# Fitting a nanobody to putative uridine kinase C227.14

The nanobody covered a mixed patch on putative uridine kinase C227.14 from *Schizosaccharomyces pombe*: a helix with exposed leucines, a neighboring strand and nearby loops, with acidic and basic side chains around the edges.

Target sequence: MALQVDAPDVSSYDELYNRAVELLKHQQRVLIGLAGGPGSGKSTLCAILAKAWNERFGSEIVKIIPMDGFHYSLEELDRFDNPEKARALRGAEWTFDADLFYSLVRLMKKITDRELYAPSFDHAIGDPVVDDICVEPKNRILIFEGNYLLLNKPPWSDACKLYDIKAYLPVEHSVARARVAHRHLVSGLCATEEEAIERTDRNDMINLTFVEKNMVTPDIVLQQLRLKTVKTSSL

Starting nanobody: QWQLVESGGGLVQAGGSLRLSCTASGFTFSRYYMGWYRQTAGNEREWVAFITWGGKTIYADSVKGRFTISRDNAKNTVYLQMNSLKPEDTAVYYCAKIPYPGDYDYWGQGTPVTVSS

Folding the sequences together gives this model.
């Protein structure tokens, strides 16, 4: 289904597209690092952009690689010094395998003439799925998306040197808080609204603030999508 | 400091089999794709097979169905099982760590394979 975007100011999306297309004139593959904190809507935006750009090109020129496939597995978190804390704070920067992520970015930048694979994350299982995403030579634009892609801390900052375009999707804190708390309820992670809000404040909002205070300067700041209301009290 | 040491090459008749091994040291083996390349005299190296850190395998069309790449992360070793060998498979075979550090390739001595008709 084509997600309909109300006639919003899309100049930042057009700028991102035009810069990527210009780079494709000179290089086989273009890497976009697209960051946004928890509740920013970055995954939805990336899906909409990839669909629109692939339609314009008439092929699957865009492939999305979510950072969430690089979560340490639950089994790996259980080997941490404090496994209960690691599980409780899953989503914090240190609960991702950043070295493996950086290795993947290097791989995708260097090798463009054969199939390669990236992990995904299965929300029903709650764990990564190894080699689930296939990247082919025809995928000339790779959009990496996640919370920490622009973090000014190695190895995330080393990966930033490899992105051709660094994009950031900001979100107002009250909007992010409401979105994330709702997601925790709907997913069954939290049983009550009070529990969802507390978890959001103790984990996700800390992570959002951490990203905002510690990121490299993006090349493009993206505007939020205004999506049609699907049901109830969408904000 | 890190090394890749290939072994297992030799002379074999067409239709025969060989198993190549590559032992790695000096880096965290499980964090890298591993691969095999081959080179005939006067030609550029060509890729033969890759294996991902999760064990998924990718083959060149010329060897698909005949060659099998595998890895043993506990032994820091990657293998290439070569079956139904053809004279066209005659080459020096090199293993590779992928991606490599920096912008240049590192290659060991390789292991020569000769397939006689």
């Amino acid at each position: 289904m084509a997600l309909q975007v109300d006639a919003p100011d899309v100049s930042s999306y057009d700028e991102l597209y035009n810069r990527a297309v210009e780079l494709l004139k000179h290089q086989q593959r273009v890497l976009i690092g697209l960051a946004g904190g928890p509740g920013s809507g970055k995954s939805t935006l990336c899906a909409i952009l990839a669909k629109a750009w692939n339609e314009r090109f008439g092929s699957e020129i865009v492939k999305i690689i979510p950072m969430d496939g690089f979560h340490y597995s639950l089994e790996e978190l259980d080997r941490f010094d404090n496994p209960e804390k690691a599980r409780a704070l899953r989503g914090a920067e240190w609960t991702f395998d950043a070295d493996l992520f950086y290795s993947l970015v290097r791989l995708m930048k260097k090798i463009t003439d054969r199939e390669l694979y990236a992990p995904s994350f299965d929300h029903a299982i709650g764990d990564p799925v190894v080699d689930d995403i296939c990247v082919e030579p025809k995928n000339r634009i790779l959009i990496f998306e996640g919370n920490y892609l622009l973090l000014n801390k190695p190895p995330w900052s080393d990966a930033c040197k490899l992105y051709d375009i660094k994009a950031y999707l900001p979100v107002e804190h009250s909007v992010a808080r409401a979105r994330v708390a709702h997601r925790h309820l709907v997913s069954g992670l939290c049983a009550t609204e009070e529990e969802a809000i507390e978890r959001t404040d103790r984990n996700d909002m800390i992570n959002l603030t951490f990203v905002e205070k510690n990121m490299v300067t993006p090349d493009i700041v993206l505007q939020q999508l205004r999506l049609k209301t699907v049901k109830t009290s969408s904000l | 400091q890190w090394q890749l040491v290939e072994s297992g090459g030799g002379l074999v008749q067409a239709g025969g089999s060989l198993r190549l091994s590559c032992t790695a040291s000096g880096f965290t083996f499980s964090r890298y794709y591993m691969g095999w390349y081959r080179q005939t005299a006067g030609n550029e190296r060509e890729w033969v097979a890759f294996i991902t850190w999760g064990g998924k395998t990718i083959y060149a069309d010329s060897v698909k169905g005949r060659f099998t790449i595998s890895r043993d992360n506990a032994k820091n070793t990657v293998y290439l099982q070569m079956n139904s060998l053809k004279p066209e498979d005659t080459a020096v075979y090199y293993c590779a760590k992928i991606p490599y550090p920096g912008d240049y390739d590192y290659w060991g001595q390789g292991t020569p394979v000769t397939v006689s008709s």

Nothing was measured in a lab, so both the structures and the verdicts are computed predictions. Numbering is sequential along each chain and follows no antibody scheme.

At the start, the binder's CDR1 reached target Asp97, Leu107 and Tyr117, while CDR2 lay over target Leu100, Tyr117 and Asp131. CDR3 met target Arg106 and Lys110, and framework Trp47 rested against target Arg114. Each step mutated the best binder so far, which I call the reference.

## 1. Gly102Trp

Gly102, in CDR3, had no stable contact with the target. If I had to sum up the prediction for Gly102Trp in a word, it'd be worse. The variant could not be placed reliably, so its contacts offered no explanation. The loop may have needed glycine's flexibility or lacked room for an indole. Glycine stayed.

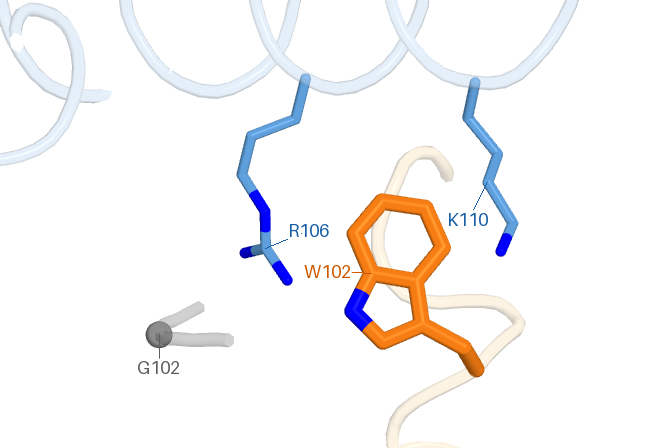
Gly102Trp, with the old binder overlaid on the new pose, the old residue gray, the new orange, and target Arg106 and Lys110 blue. Only one of the repeated predictions is pictured each time, with dashes for its possible hydrogen bonds; a bond that most other predictions lack is treated as absent in the text.

## 2. Lys97Ala and Tyr104Ser

Neither CDR3 residue consistently touched the target. In the modelled complex, the double mutant bound far more favorably than the reference, and replaced it.

The new residues made no steady contact either. Binder Ile58 picked up target Glu115, and binder Thr52 lost target Tyr117, hardly enough to explain the gain. Removing bulk or charge may have helped CDR3 settle, but neither mutation was tested alone.

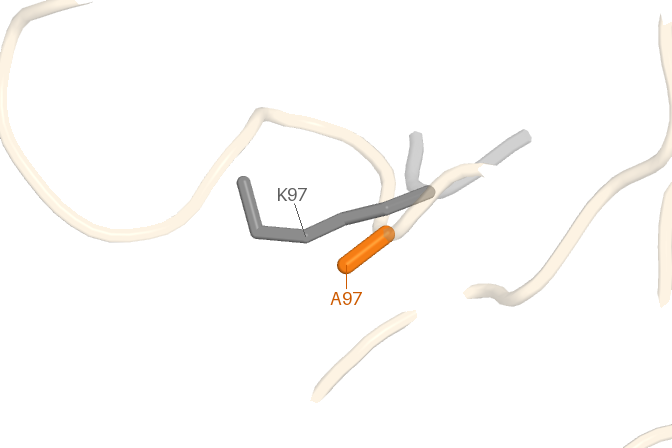
Lys97Ala, with no target residue near enough to draw.

## 3. Ser104Phe

Ser104 sat clear of the target. The binder bearing Ser104Phe was predicted to perform like the reference, so serine stayed. The ring lay against target Lys110 and Ile111, and binder Asp103 formed a salt bridge to that lysine, yet the added contacts brought no clear benefit.

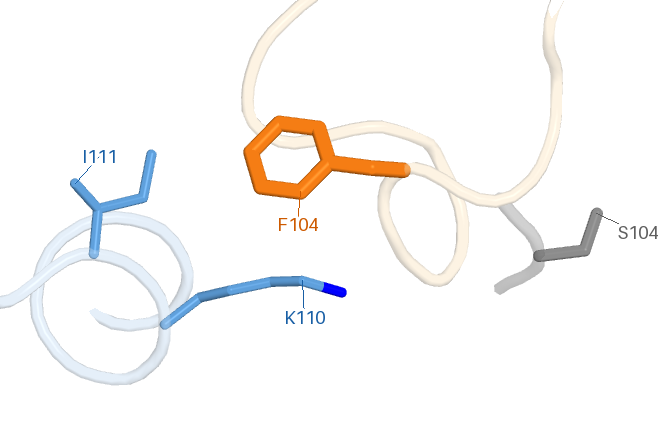
Ser104Phe beside target Lys110 and Ile111, with the old binder overlaid on the new pose.

## 4. Pro99Asn

CDR3's Pro99 rested on Ser103, Arg106 and Leu107 of the target helix. For Pro99Asn, the computed binding result was parity with the reference, and proline was retained.

Asparagine kept only target Ser103, adding a backbone hydrogen bond there. Contacts also shifted in CDR1 and CDR2, so polar gains may have offset lost packing.

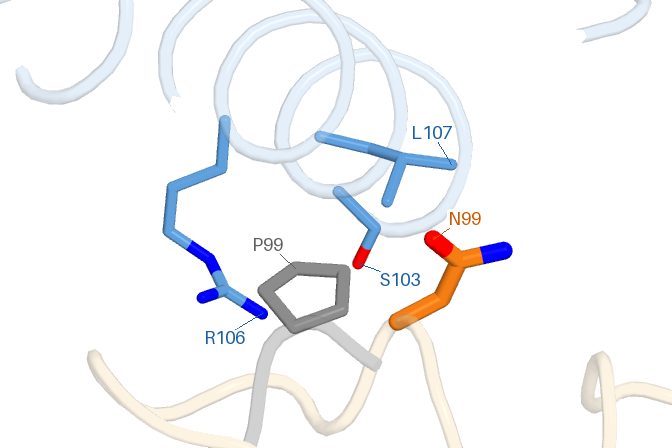
Pro99Asn against target Ser103, Arg106 and Leu107.

## 5. Ser104Glu

The binder's Ser104 still had no regular partner. Following Ser104Glu, the complex showed slightly improved predicted binding, and this became the reference. Glutamate found no partner either, so contacts did not explain it. Long-range attraction to the target's basic residues was one possibility.

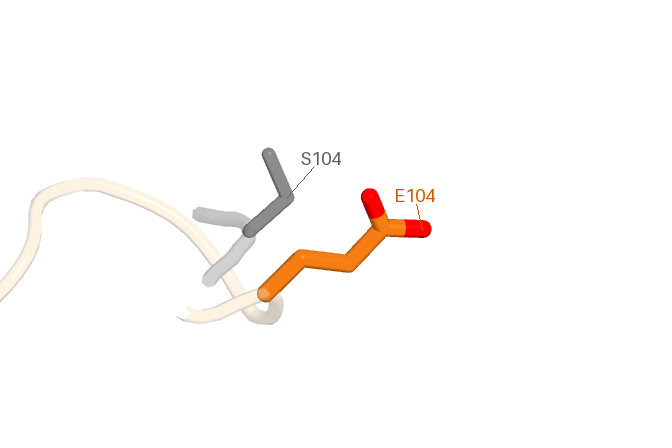
Ser104Glu, with no target residue within drawing range.

## 6. Thr52Tyr and Lys56Leu

Both CDR2 residues lay against target Tyr117 and Asp131, and Thr52 hydrogen-bonded to the aspartate. Summed up briefly, the prediction for this pair was far worse, and it was dropped.

No trustworthy pose emerged. Replacing a small hydrogen-bonding residue with a large ring, while removing a positive charge beside an acid, plausibly spoiled the fit. Either mutation could have been responsible.

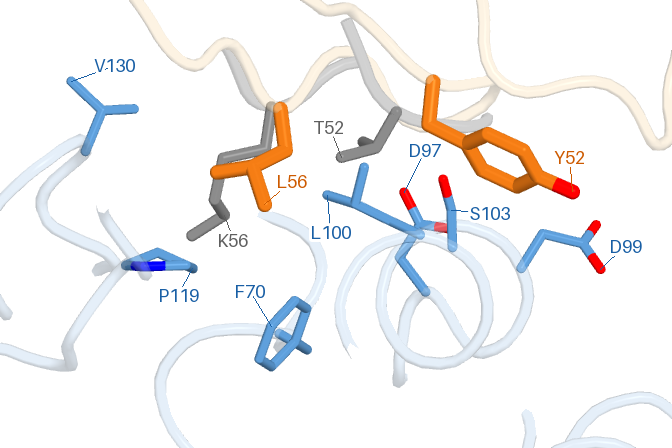
Thr52Tyr and Lys56Leu, with the old binder overlaid on the new pose and target residues including Asp97, Leu100 and Val130.

## 7. Phe50Met and Pro101Asp

Phe50 in CDR2 covered target Ile111, Arg114 and Leu116, whereas CDR3's Pro101 had no lasting contact. In the model, this variant bound about as favorably as the reference and was not kept.

Met50 lost target Leu116, while Asp101 formed a salt bridge with target Arg106. A bridge between binder Asp105 and target Lys110 disappeared, so the changes may have cancelled out.

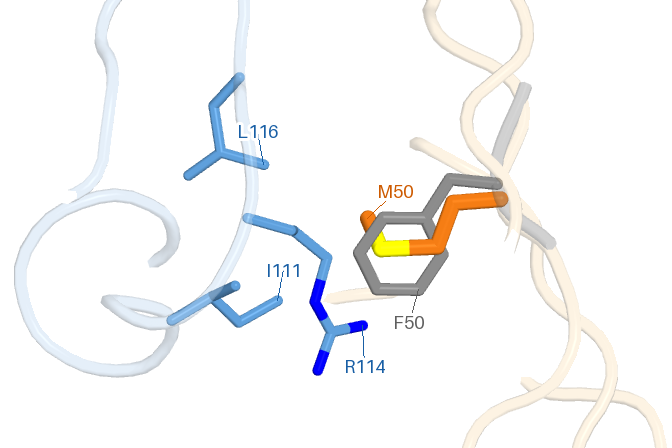
Phe50Met beside target Ile111, Arg114 and Leu116.

## 8. Ile98Phe, Tyr100Glu and Glu104Tyr

Within CDR3, Ile98 grazed target Leu107 and Ile111, Tyr100 made a backbone hydrogen bond to target Arg106, and Glu104 had no steady partner. The triple mutant performed like the reference in the prediction and was set aside.

Phe98 pressed on target Ile111, and Tyr104 stayed unengaged. Glu100 kept the backbone bond and added a salt bridge to target Lys110. Binder Pro99 lost target Leu107, possibly offsetting that addition.

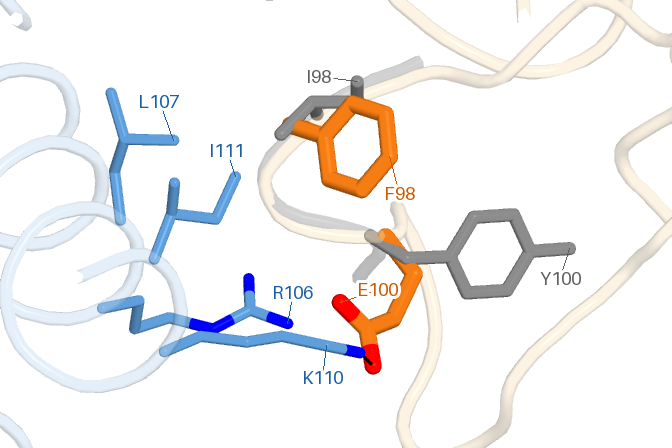
Tyr100Glu and Ile98Phe with target Arg106, Leu107, Lys110 and Ile111.

## 9. Tyr100Glu and Glu104Phe

Again, binder Tyr100 offered only its backbone bond to target Arg106, and Glu104 had no stable contact. The predicted binding result was a gain over the reference, and both mutations were carried forward.

Glu100 kept that bond and formed salt bridges with both target Arg106 and Lys110, while Phe104 stayed off the surface. Those basic residues sat about a helical turn apart, a natural site for a carboxylate. I suspect that pairing helped, although Tyr100Glu was never tested alone.

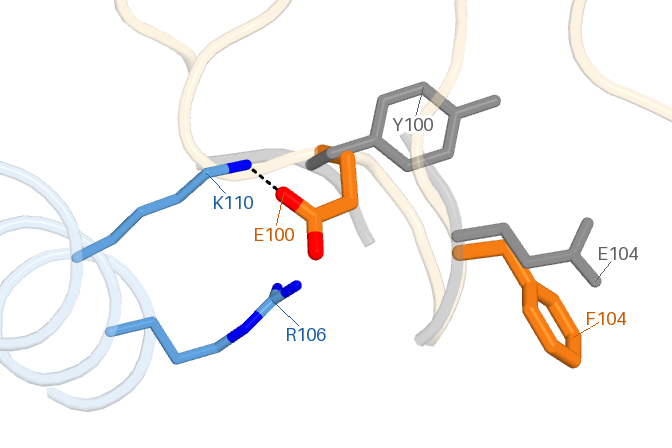
Tyr100Glu and Glu104Phe with target Arg106 and Lys110.

## 10. Ser30Arg, Lys64Arg and Phe104Tyr

Ser30 in CDR1, Lys64 in the framework and Phe104 in CDR3 all lacked persistent target contacts. Following these mutations, modelled binding was essentially unchanged, and the reference stood.

Arg30 only brushed target Glu76 and Asp97, and the other two stayed unengaged. Binder Arg31 gained contacts with target Asp99 and Ser103, apparently too little to tip the balance.

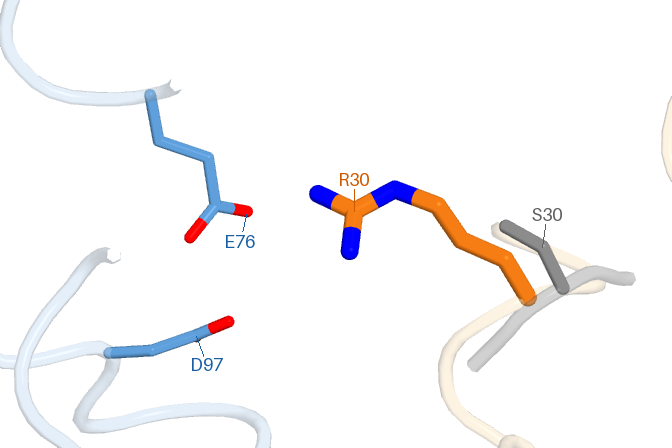
Ser30Arg near target Glu76 and Asp97.

## 11. Ser30Arg, Trp53Leu and Tyr106His

CDR2's Trp53 lay on target Leu100 and Leu104, while binder Ser30 and CDR3's Tyr106 had no steady partners. My short verdict on this prediction would be slightly better, and all three mutations entered the reference.

This time Arg30 formed salt bridges with target Glu76 and Asp97, and its neighbor Arg31 gained one with target Asp99. Leu53 kept only target Leu104, and His106 made no stable contact. Charge pairing may have outweighed the reduced packing, but the contributions could not be separated.

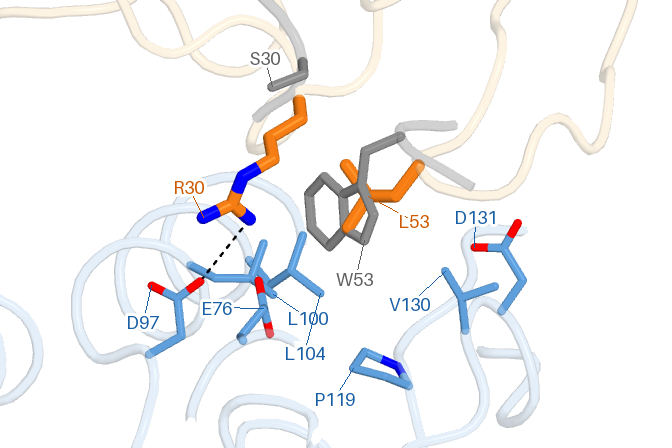
Trp53Leu and Ser30Arg with target residues including Glu76, Asp97, Leu100 and Leu104.

## 12. Asp103Tyr, Phe104Tyr and His106Tyr

None of these CDR3 residues held a regular target contact. In the computed complex, the variant bound less favorably than the reference and was discarded.

Tyr103 skimmed target Tyr102 and Asp158, the other new tyrosines found no partner, and binder Ile98 lost target Ile111. The added bulk or lost negative charge may have shifted the loop.

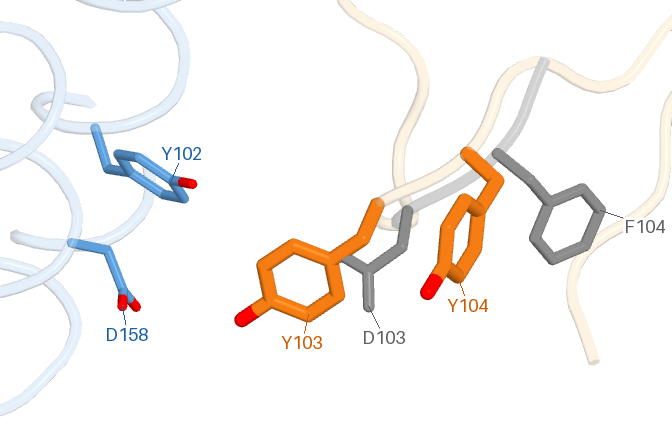
Asp103Tyr and Phe104Tyr with target Tyr102 and Asp158.

## 13. Tyr32His and Ile98Met

CDR1's Tyr32 just reached target Ser103, and binder Ile98 sat against target Leu107 and Ile111. The binder bearing both mutations was predicted to match the reference and was not adopted.

His32 and Met98 touched those same partners only lightly. Packing also thinned at binder Phe50 and Pro99, perhaps compensated by a salt bridge from binder Asp105 to target Lys110.

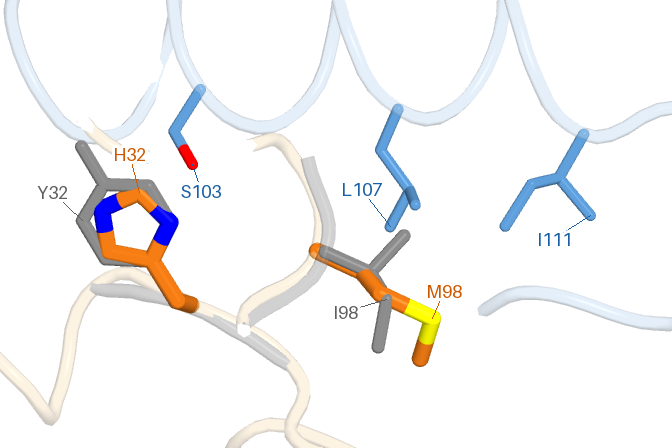
Ile98Met and Tyr32His with target Ser103, Leu107 and Ile111.

## 14. Leu53Phe and Phe104Trp

Binder Leu53 touched target Leu104, while the binder's own Phe104 had no stable contact. The computed binding result was a slight gain, making this the reference.

Phe53 spanned target Leu100 and Leu104, as the original tryptophan had, and binder Thr52 and Ile58 regained packing against target Tyr117. Trp104 remained unengaged. A ring probably covered the leucine pair more fully, though an indirect contribution from Trp104 could not be excluded.

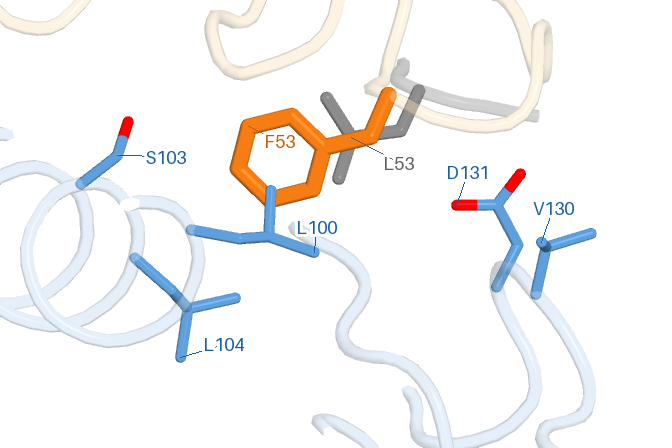
Leu53Phe with target Leu100, Ser103, Leu104, Val130 and Asp131.

## 15. Ile58His and Trp104Tyr

Ile58 in CDR2 lay against target Glu115 and Tyr117, and binder Trp104 had no regular partner. Following these mutations, the complex showed impaired predicted binding, so neither was kept.

His58 contacted target Arg114 instead, Tyr104 stayed free, and binder Phe50 and Thr52 lost packing. The more polar histidine may have unsettled CDR2.

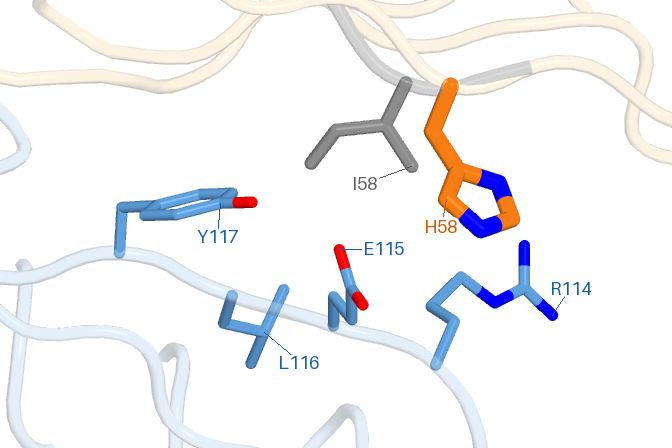
Ile58His beside target Arg114, Glu115, Leu116 and Tyr117.

## 16. Pro101Tyr and Trp104Tyr

Neither CDR3 residue steadily touched the target. In a word, the predicted effect was worse, and the reference stayed.

Neither tyrosine found a partner. Binder Tyr32 gained target Arg106, but binder Ile58, Ile98 and Pro99 all lost packing. Aspartate had been tolerated at 101 in step 7, so ring bulk there or the change at 104 seemed likelier causes than losing proline itself.

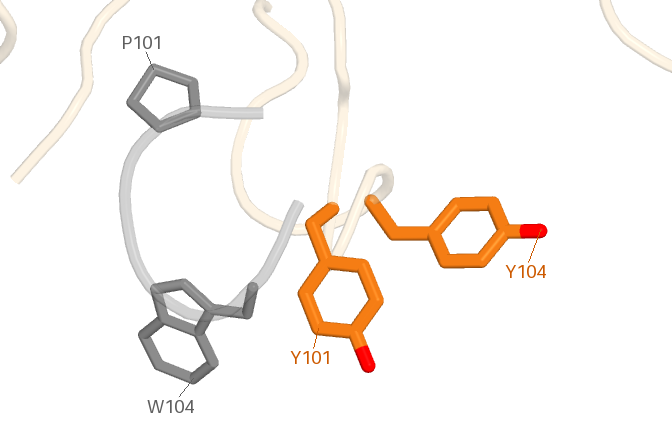
Pro101Tyr and Trp104Tyr, with the old binder overlaid on the new pose and no target residue close enough to show.

## 17. Ala14Pro, Gly35Ala and Trp104Tyr

Framework Ala14, CDR1's Gly35 and CDR3's Trp104 all lacked stable target contacts. In the model, the variant bound less favorably than the reference and was dropped.

The replacements stayed off the target too. Binder Arg30 lost its bridge to target Glu76, while binder Asp105 gained one to target Lys110. The contacts gave no clear cause.

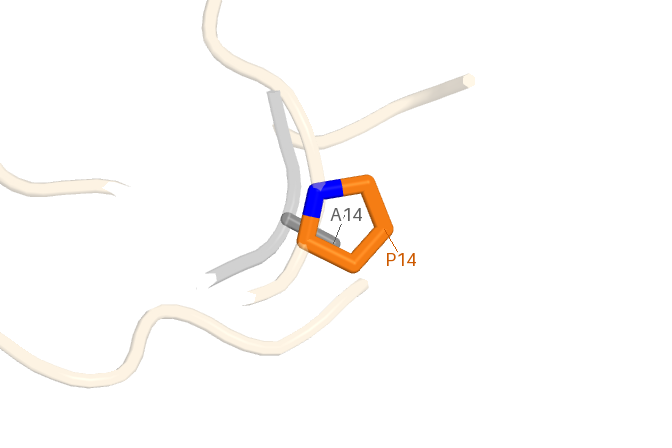
Ala14Pro, with no target residue near enough to appear.

## 18. Ile58Gln, Asp103Arg and Trp104Tyr

Binder Ile58 rested on target Glu115 and Tyr117, while CDR3's Asp103 and Trp104 had no steady partners. The binder bearing these mutations was predicted to underperform the reference and was not kept.

Gln58 touched target Arg114 and Glu115, hydrogen-bonding to the latter's backbone, but left target Tyr117. Binder Arg103 and Tyr104 stayed unengaged. Binder Phe50 and Thr52 lost the same packing as in step 15, suggesting that polar residues suited position 58 poorly, although both steps also carried Trp104Tyr.

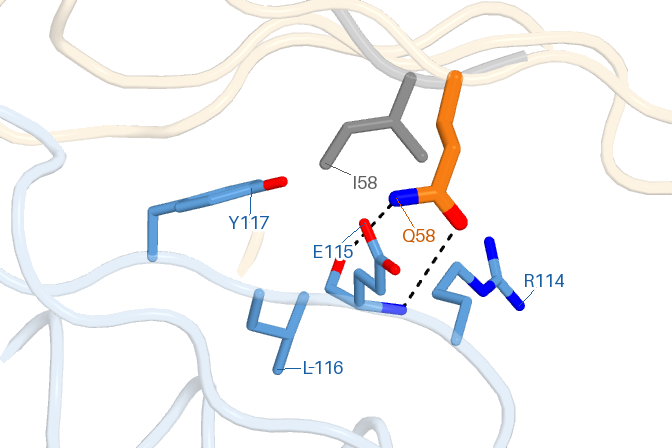
Ile58Gln beside target Arg114, Glu115, Leu116 and Tyr117.

## What this target wants from a binder

The best design came from step 14 and was predicted to bind far better than the start, with a confidently modelled interface. It carried Ser30Arg, Trp53Phe, Lys97Ala, Tyr100Glu, Tyr104Trp and Tyr106His.

Final sequence: QWQLVESGGGLVQAGGSLRLSCTASGFTFRRYYMGWYRQTAGNEREWVAFITFGGKTIYADSVKGRFTISRDNAKNTVYLQMNSLKPEDTAVYYCAAIPEPGDWDHWGQGTPVTVSS

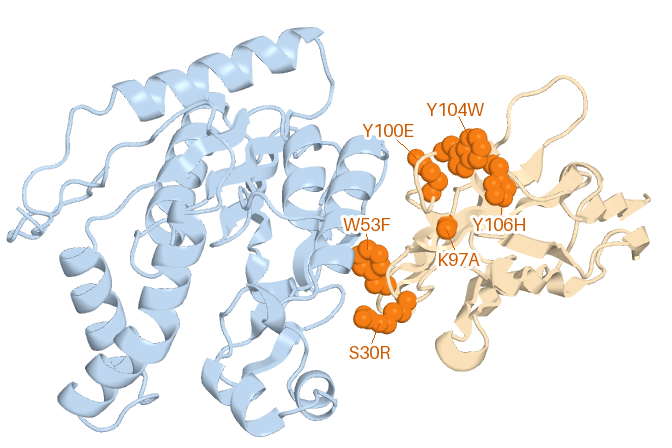
The whole final complex, with the target pale blue, the binder pale orange, and side chains that differ from the start as orange spheres.

The predictions favored complementary charges at both ends of the patch. Binder Arg30 and Arg31 faced the target's acidic Glu76, Asp97 and Asp99, while binder Glu100 paired with target Arg106 and Lys110.

Between those ends, they favored hydrophobic cover: binder Phe53 on target Leu100 and Leu104, and binder Tyr33, Phe50, Ile98 and Pro99 across target Leu107, Ile111 and Leu116. Binder Trp47 rested on target Arg114. Around target Tyr117 and Asp131, the preferred CDR2 kept a small hydrogen-bonding Thr52, a positive Lys56 and a nonpolar Ile58.

The predictions disfavored tryptophan at binder position 102, the Thr52Tyr and Lys56Leu pair, and variants with polar residues at 58. No variant that reintroduced Tyr104 improved, though that mutation always came with others. Extra contacts alone were a poor guide: the largest predicted gain in any step came from trimming two CDR3 side chains that had no steady contact with the target.